The target was an EGF-like domain-containing protein from nematodes of the family Rhabditidae, and the sequence used may represent one domain of it. Its binding site combined a largely hydrophobic helical face, which carried several charged residues toward one end, with the strands and loops of a cysteine-rich region.

Target sequence: MKSYLFLSLILLLMNEVESAPEKIVKRDEETNEIDALIGEVEAAASTVSSMSNQVKERLNQLKAEALREANHTANSIVSRSCTAADCNERGSCLGTLENYVCFCQIGYSGKFCEDAVCDSNRDCNGRGLCLGTVNHLTCLCNLGFTGSRCETLIAKIS

The starting design was a minibinder of 64 residues that met the target with two helices: DIEKMEILMKLMVIIGRQNKKLERLEEASKQGDKSMENKHKAIRLINDIENLLVKFDKLKAEMQ

In silico complex, binder last:
Amino acid sequence: MKSYLFLSLILLLMNEVESAPEKIVKRDEETNEIDALIGEVEAAASTVSSMSNQVKERLNQLKAEALREANHTANSIVSRSCTAADCNERGSCLGTLENYVCFCQIGYSGKFCEDAVCDSNRDCNGRGLCLGTVNHLTCLCNLGFTGSRCETLIAKIS
Amino acid sequence: DIEKMEILMKLMVIIGRQNKKLERLEEASKQGDKSMENKHKAIRLINDIENLLVKFDKLKAEMQ
Repeated sequence: MKSYLFLSLILLLMNEVESAPEKIVKRDEETNEIDALIGEVEAAASTVSSMSNQVKERLNQLKAEALREANHTANSIVSRSCTAADCNERGSCLGTLENYVCFCQIGYSGKFCEDAVCDSNRDCNGRGLCLGTVNHLTCLCNLGFTGSRCETLIAKIS
Repeated sequence: DIEKMEILMKLMVIIGRQNKKLERLEEASKQGDKSMENKHKAIRLINDIENLLVKFDKLKAEMQ
């Protein structure tokens, strides 16, 4: 479905990148090769932007549904409502003190918003994308860098 | 910038996988599974996907 289409586009782009230098060399006489590569990158960017917007729209719908459900519950048990302290002051709680969930502020994660999301500049040396939390992270390193924090420069093979 | 586009595509794959997990949890809820554990998992996925989308938008803006 959407996931398969997205994966297919990524595989196509990865194959194109690996093959592009060979194709570019064989087609040097055509001035449109650079324009074709630019067009492929622009099409991929448009596709991922469309996918991201669909996910954002779906998330907004789910949040609105959860808020409506919480309002019904809260009207019957006013003195038992959770507070922002139950989400470590880093999110909104929904439900009762016995059964609540936390919608976290941007930059926080975890069941009670207790985990800080990692930062690419601080935690991946500005040479990659940081995924996860400060205490449990993964760096997707830019080309030419490796290591758990993208700290190592990859030398070209001579 | 082809290098940043590759990372952006990888990030979108990860977002898509998390969104798929969320869709499965929502489907289970529609079938009558009202466990608080599944509600906690769903809300955690929503929070995580939002943070990933912020990183996605930031990286996309850097490509312009």

All structures were predicted, and the effect of each change was judged by comparing computed interfaces, so nothing here was measured. Each mutant was made from the running best, initially the starting design, and compared with it. Mutations always refer to the binder, and target residues are identified as such.

The first mutant carried K60Q, near the end of helix 2, where the lysine formed a hydrogen bond with target S49. Predicted binding was essentially unchanged, and the starting design was retained. Glutamine made a hydrogen bond to the same serine, although binder E50 lost its packing against target K63. A neutral polar side chain apparently served as well here as a charged one.

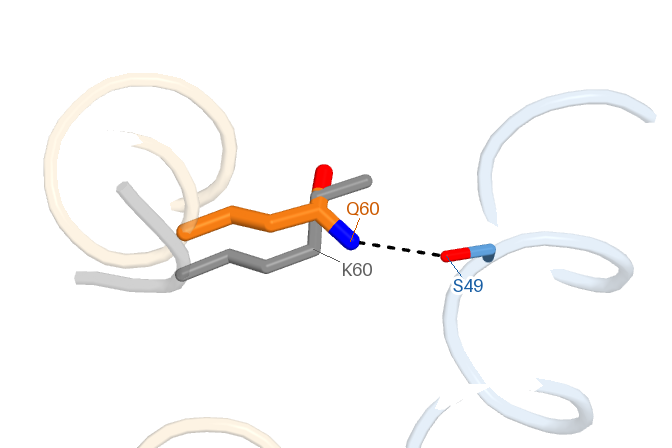
K60Q beside target S49, with the old side chain in gray, the new one in orange and the target residue in blue. In every panel, a dashed line is a polar contact in that particular model; the text follows the consensus of the predictions, so the two can differ.

In helix 1, K10H replaced a lysine that only grazed target L140. This mutant was predicted to bind about as tightly as the starting design and was set aside. Histidine rested more fully against that leucine, while binder I2 and E6 gained contacts near the target's N terminus, but the added contact brought no evident benefit.

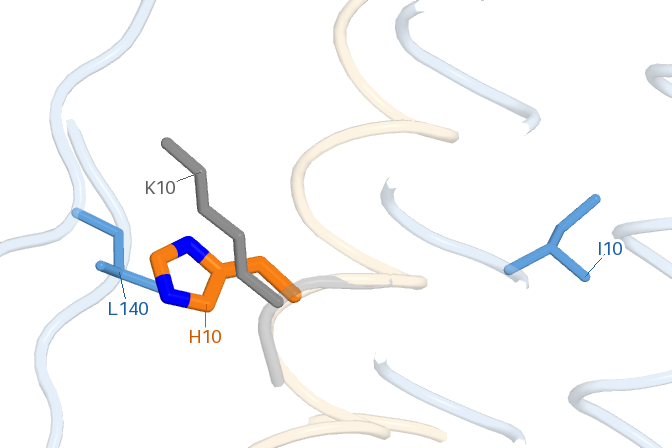
K10H with target I10 and L140.

L8Q+K10F+K60R altered both helices. Binder L8 and K10 had lightly touched target V48 and L140, respectively, and K60 had its hydrogen bond to target S49. The combination made no appreciable difference to predicted binding and was not kept. Q8 had no stable partner, F10 lay against target L140, and R60 only skimmed target S49 and S52. Binder D48 also lost its hydrogen bond to target S109. Either these contacts mattered little or their effects cancelled.

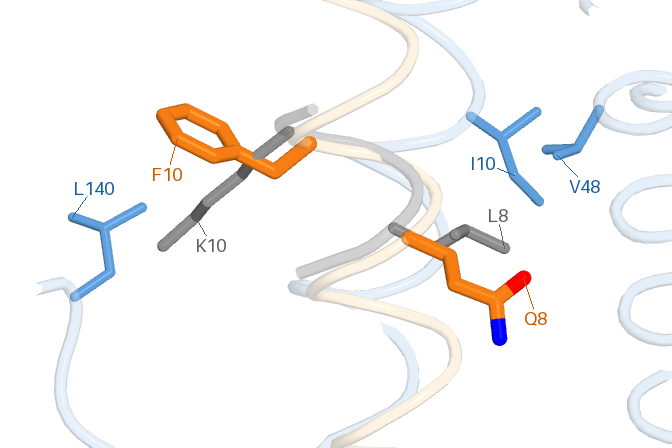
K10F and L8Q with target I10, V48 and L140.

E3D+I46V shortened two side chains. E3, at the start of helix 1, had contacted target L143, and I46, in helix 2, had lain against L59, L62 and K63 on the target's helical face. The mutant was predicted to bind more tightly and became the running best. D3 kept its contact with target L143 and added a hydrogen bond to that residue's backbone, whereas V46 touched only target L59. The shorter acid may have placed its carboxylate better for the backbone, but neither mutation was tested alone.

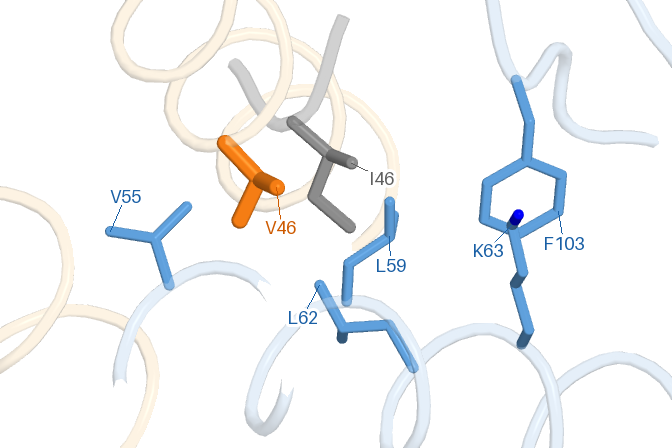
I46V among target V55, L59, L62, K63 and F103.

Two neighbours in helix 2 were changed in N47Q+D48S. In the running best, N47 rested against target C104 and D48 made marginal contact with target S109. Weaker binding was predicted, and the pair was discarded. Q47 formed hydrogen bonds to the backbone of target C102 and C104 and touched target F103, while S48 had no lasting contact. The binder also shifted, with its L11 moving from target L129 to L131. The new hydrogen bonds may have come at the cost of a poorer overall fit, although the two mutations could not be separated.

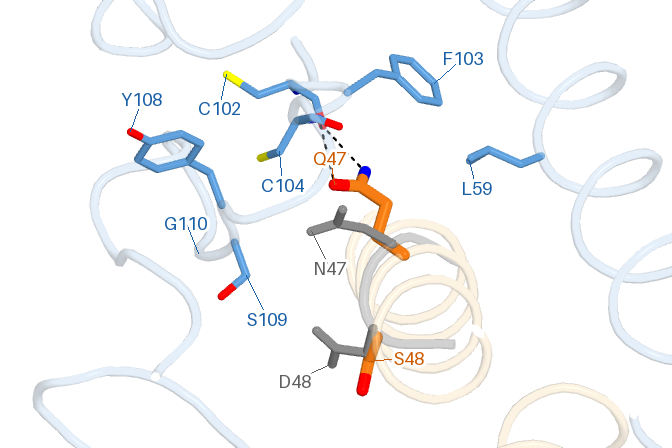
N47Q and D48S with target residues including C102, F103, C104 and S109.

N51S changed a helix 2 asparagine that formed hydrogen bonds to the backbone of target G107 and Y108 and lay against target V117. The mutant was predicted to bind far more weakly and was rejected. Serine made neither bond and scarcely reached the valine, and a new contact between binder L52 and target L131 did not compensate. An asparagine amide can both donate and accept hydrogen bonds, and serine was probably too short to engage the loop in the same way.

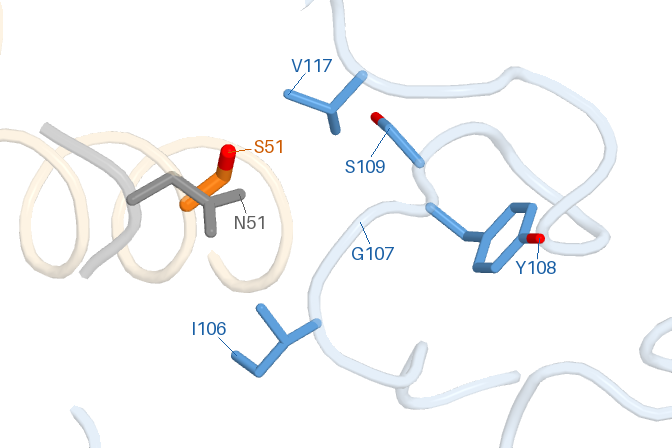
N51S with target I106, G107, Y108, S109 and V117.

The arginine replaced in R17Y, in helix 1, had no persistent contact with the target. Predicted binding stayed level, and the running best was unchanged. Tyrosine found no partner either, which suggested that this position lay outside the working interface in this pose.

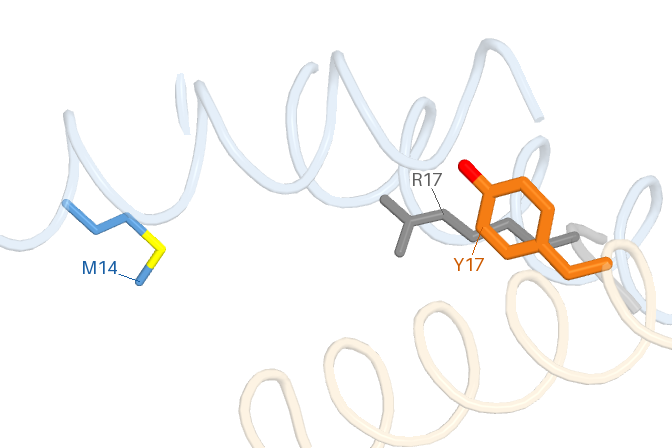
R17Y with target M14.

R44W+F56I exchanged two helix 2 residues, an arginine that lay against target K111 and a phenylalanine that contacted target V48. The prediction was for much weaker binding, so neither was carried forward. W44 touched target G110 and K111, I56 kept only a glancing contact with target V48, and binder I7 lost target N142. Removing the aromatic ring may have loosened packing on the helical face, or tryptophan may have suited the loop poorly. The mutant did not distinguish these explanations.

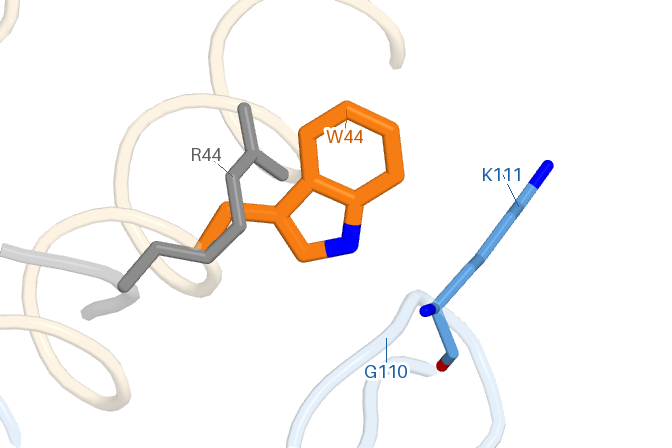
R44W beside target G110 and K111.

K55A truncated a helix 2 lysine that formed hydrogen bonds to the backbone of target C118 and C130 and ran alongside target L129. With alanine there, the design was predicted to bind far more weakly, and the lysine was retained. A55 made no stable contact, and new contacts by binder I7, L11 and L22 did not make up the loss. Lysine likely suited this site because its long hydrocarbon stem could lie against leucine while its amino group reached backbone carbonyls.

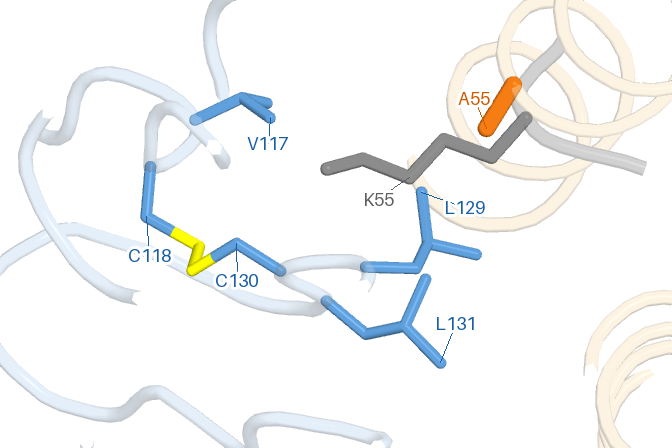
K55A with target V117, C118, L129, C130 and L131.

Early in helix 1, M5V replaced a methionine that touched target V41. The mutant was predicted to bind neither more tightly nor more weakly and was not adopted. Valine preserved the contact, so a smaller hydrophobic side chain seemed sufficient.

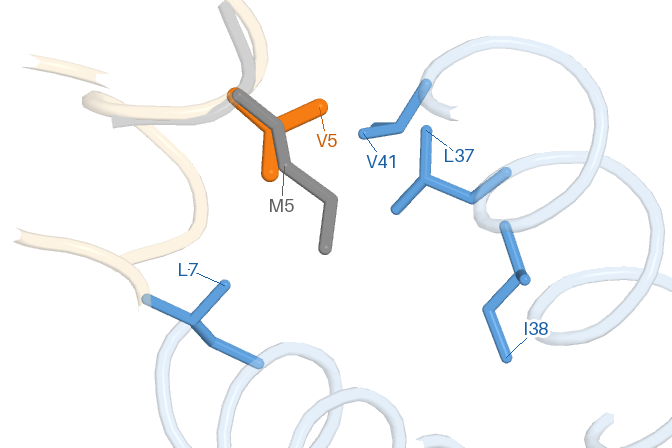
M5V with target L7, L37, I38 and V41.

N19Q+M36I+L53F involved three separate contacts. N19, in helix 1, had formed a hydrogen bond with target R58, while M36 and L53, in helix 2, had touched target N99 and S52, respectively. Predicted binding was comparable to that of the running best, which stayed in place. F53 spread across target V48, M51, S52 and V55, but Q19 traded its hydrogen bond for contact with target M51, and I36 only brushed target E69 and N99. Broader aromatic packing may have been offset by the losses.

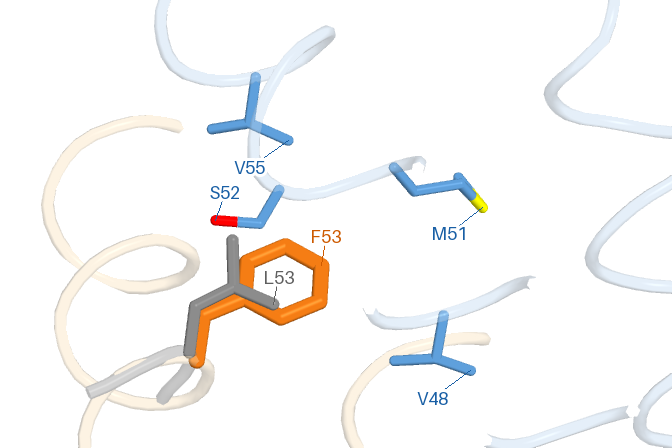
L53F with target V48, M51, S52 and V55.

K10I returned to the helix 1 lysine at the edge of target L140. There was little change in predicted binding, and the mutation was dropped. Isoleucine contacted target L13 instead. Together with the histidine and phenylalanine variants, this suggested that extra packing from position 10 was of little value.

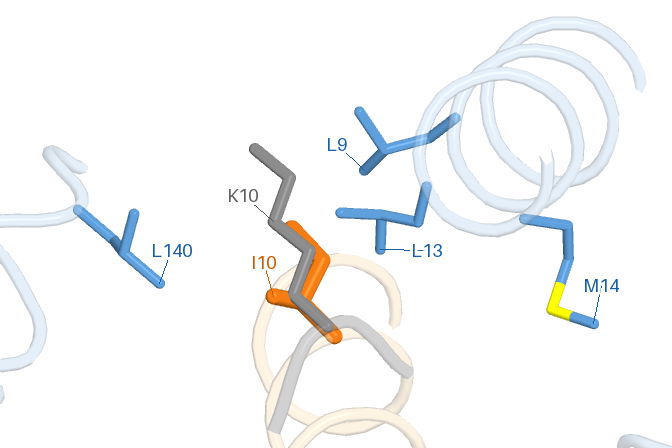
K10I with target L9, L13, M14 and L140.

A42R placed a long, charged side chain in helix 2, where alanine had made no steady contact. Tighter binding was predicted, and the mutation joined E3D+I46V in the running best. R42 lay against target L62 and formed a salt bridge with target E65. The pose shifted as well, bringing binder M12 to target A45, binder I15 to target V48, and binder R17 into a salt bridge with target E40. Arginine plausibly matched a patch where a hydrophobic residue adjoined an acidic one, though part of the gain may have come from the repositioning.

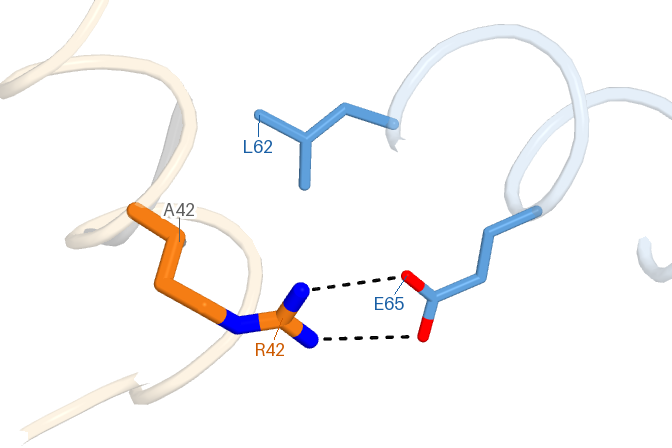
A42R beside target L62 and E65.

In I49W+N51L, the helix 2 isoleucine had contacted target M51, and the asparagine had held the backbone of target G107 and Y108. This mutant was predicted to bind much more weakly than the running best and was discarded. W49 reached target M51, V55 and R58, but L51 merely grazed target V117. The binder moved, and its R17 and E23 lost salt bridges to target E40 and R58, respectively. A leucine side chain cannot form hydrogen bonds, so the result agreed with N51S, although the tryptophan may also have contributed.

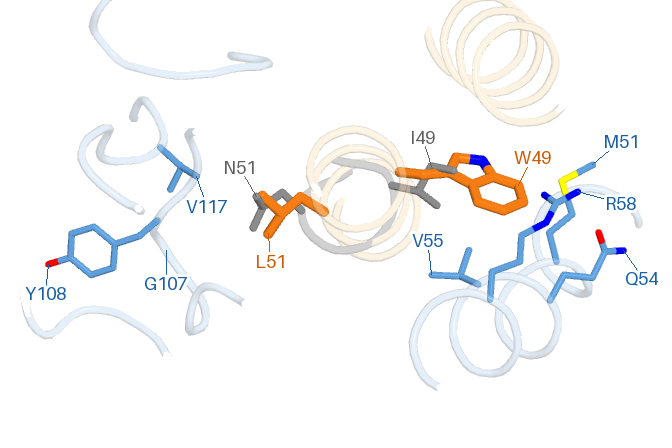
I49W and N51L with target residues including M51, V55, R58, G107, Y108 and V117.

M36S+D48S introduced serines into helix 2 in place of a methionine touching target N99 and an aspartate hydrogen-bonded to target S109. Predicted binding held steady, and the running best was kept. Neither serine engaged the target, so both original contacts appeared dispensable. D48S was thus tolerated in this setting, which argued against blaming it alone for the result of N47Q+D48S.

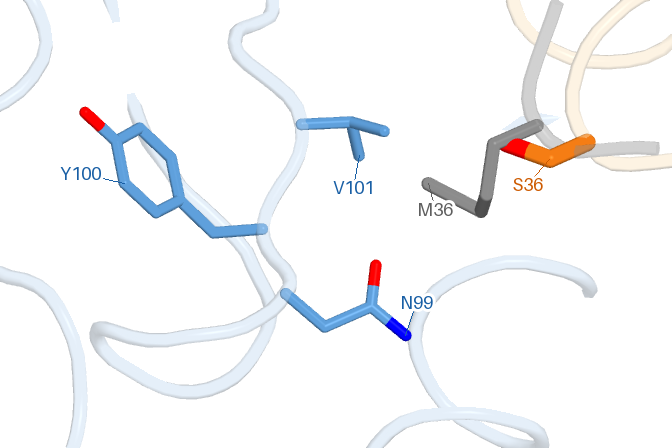
M36S with target N99, Y100 and V101.

D3N+R42Y+N47W changed three polar residues. D3 and N47 had formed hydrogen bonds to the backbone of target L143 and Y108, respectively, and R42 had paired with target E65. The mutant was predicted to bind far more weakly and was not retained. It could not be placed reliably on the target, so no contacts were available to explain the result. Loss of the salt bridge and crowding by the aromatic rings were both possible causes.

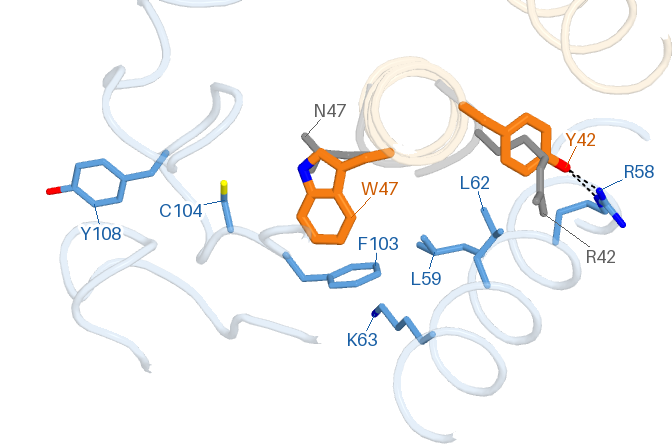
N47W and R42Y with target residues including L59, L62, F103, C104 and Y108.

M36Q+D57K+K60Y lay entirely in helix 2. M36 touched target N99, whereas D57 and K60 had no stable partners in the running best. The three together were predicted to bind more tightly and were carried forward. K57 lay against target V48 and formed a hydrogen bond with target S52, Y60 covered target V41 and A45, and Q36 lightly touched target E69 and N99. Binder M5 gained contacts with target L37, I38 and V41, while those that binder M12, I15 and R17 had acquired with A42R were lost. Better coverage of the hydrophobic helical face was a likely reason for the gain, but no single mutation could be credited.

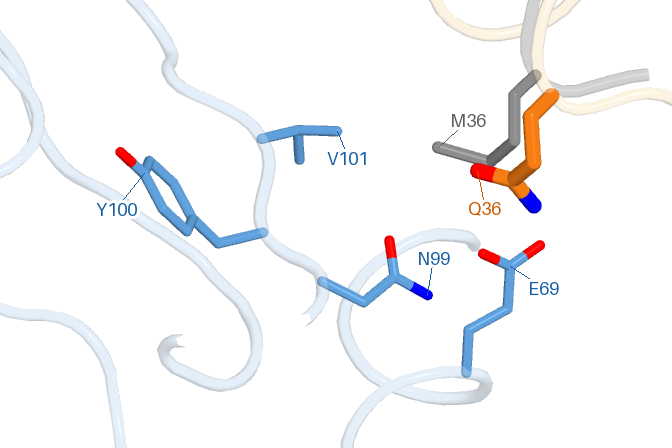
M36Q with target E69, N99, Y100 and V101.

In K10E+I43V+N47Q, the lysine had skimmed target L140, the isoleucine had sat among target L62, V101 and F103, and the asparagine had bonded to the backbone of target Y108 and touched target S109. Predicted binding was about the same, so the running best stood. E10 remained peripheral, V43 lost target V101, and Q47 moved to target F103 and C104, bonding to the latter's backbone. Binder Q36 gained a hydrogen bond to target N99. One backbone bond may have substituted for another, and the effect of glutamine at position 47 seemed to depend on the accompanying changes.

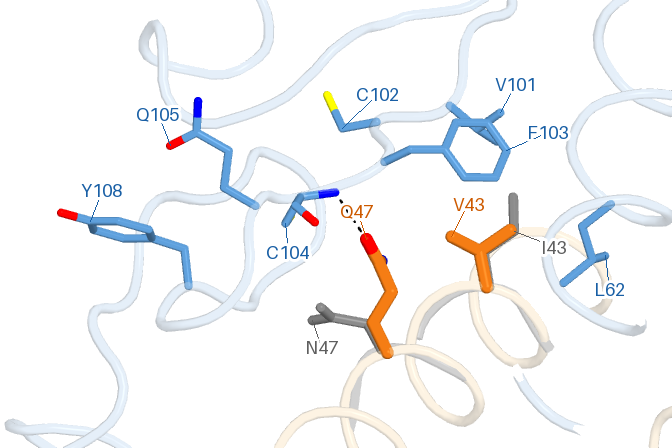
I43V and N47Q with target residues including L62, V101, F103, C104 and Y108.

The best design overall carried E3D+M36Q+A42R+I46V+D57K+K60Y. It was predicted to bind far more tightly than the starting design, and its interface was modelled with confidence.

Final sequence: DIDKMEILMKLMVIIGRQNKKLERLEEASKQGDKSQENKHKRIRLVNDIENLLVKFKKLYAEMQ

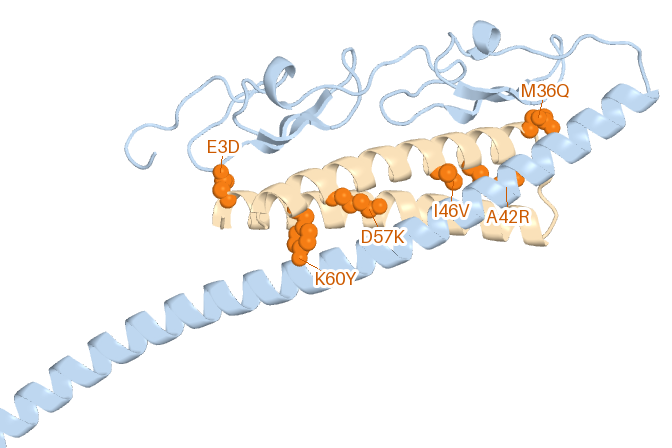
The final complex, with the target in pale blue, the binder in pale orange and the side chains that differ from the starting design as orange spheres.

Taken together, the predictions favored a binder that held the backbone of the cysteine-rich region with polar side chains of suitable reach. The clearest needs were asparagine at binder position 51, for target G107 and Y108, and lysine at position 55, for target C118 and C130. Binder D3 and N47 added backbone hydrogen bonds to target L143 and Y108, although their separate contributions were not established.

Along the target's helical face, the favored design laid binder M5, M9, M12, L53, F56 and Y60 over the largely hydrophobic stretch from target L37 to M51. At the charged end, the predictions favored arginine at binder position 42, next to target L62 and E65. Binder D3 with V46, and Q36 with K57 and Y60, were supported only as groups. Binder positions 10, 17 and 36 tolerated the substitutions tried, and position 5 accepted a smaller hydrophobic residue.

The predictions argued against shortening binder N51 or K55 or removing their polar groups. They also disfavored the combinations that put tryptophan at binder position 44, 47 or 49, though each of these changed another interface residue too. Additional packing did not compensate where the backbone hydrogen bonds from binder position 51 or 55 had been lost.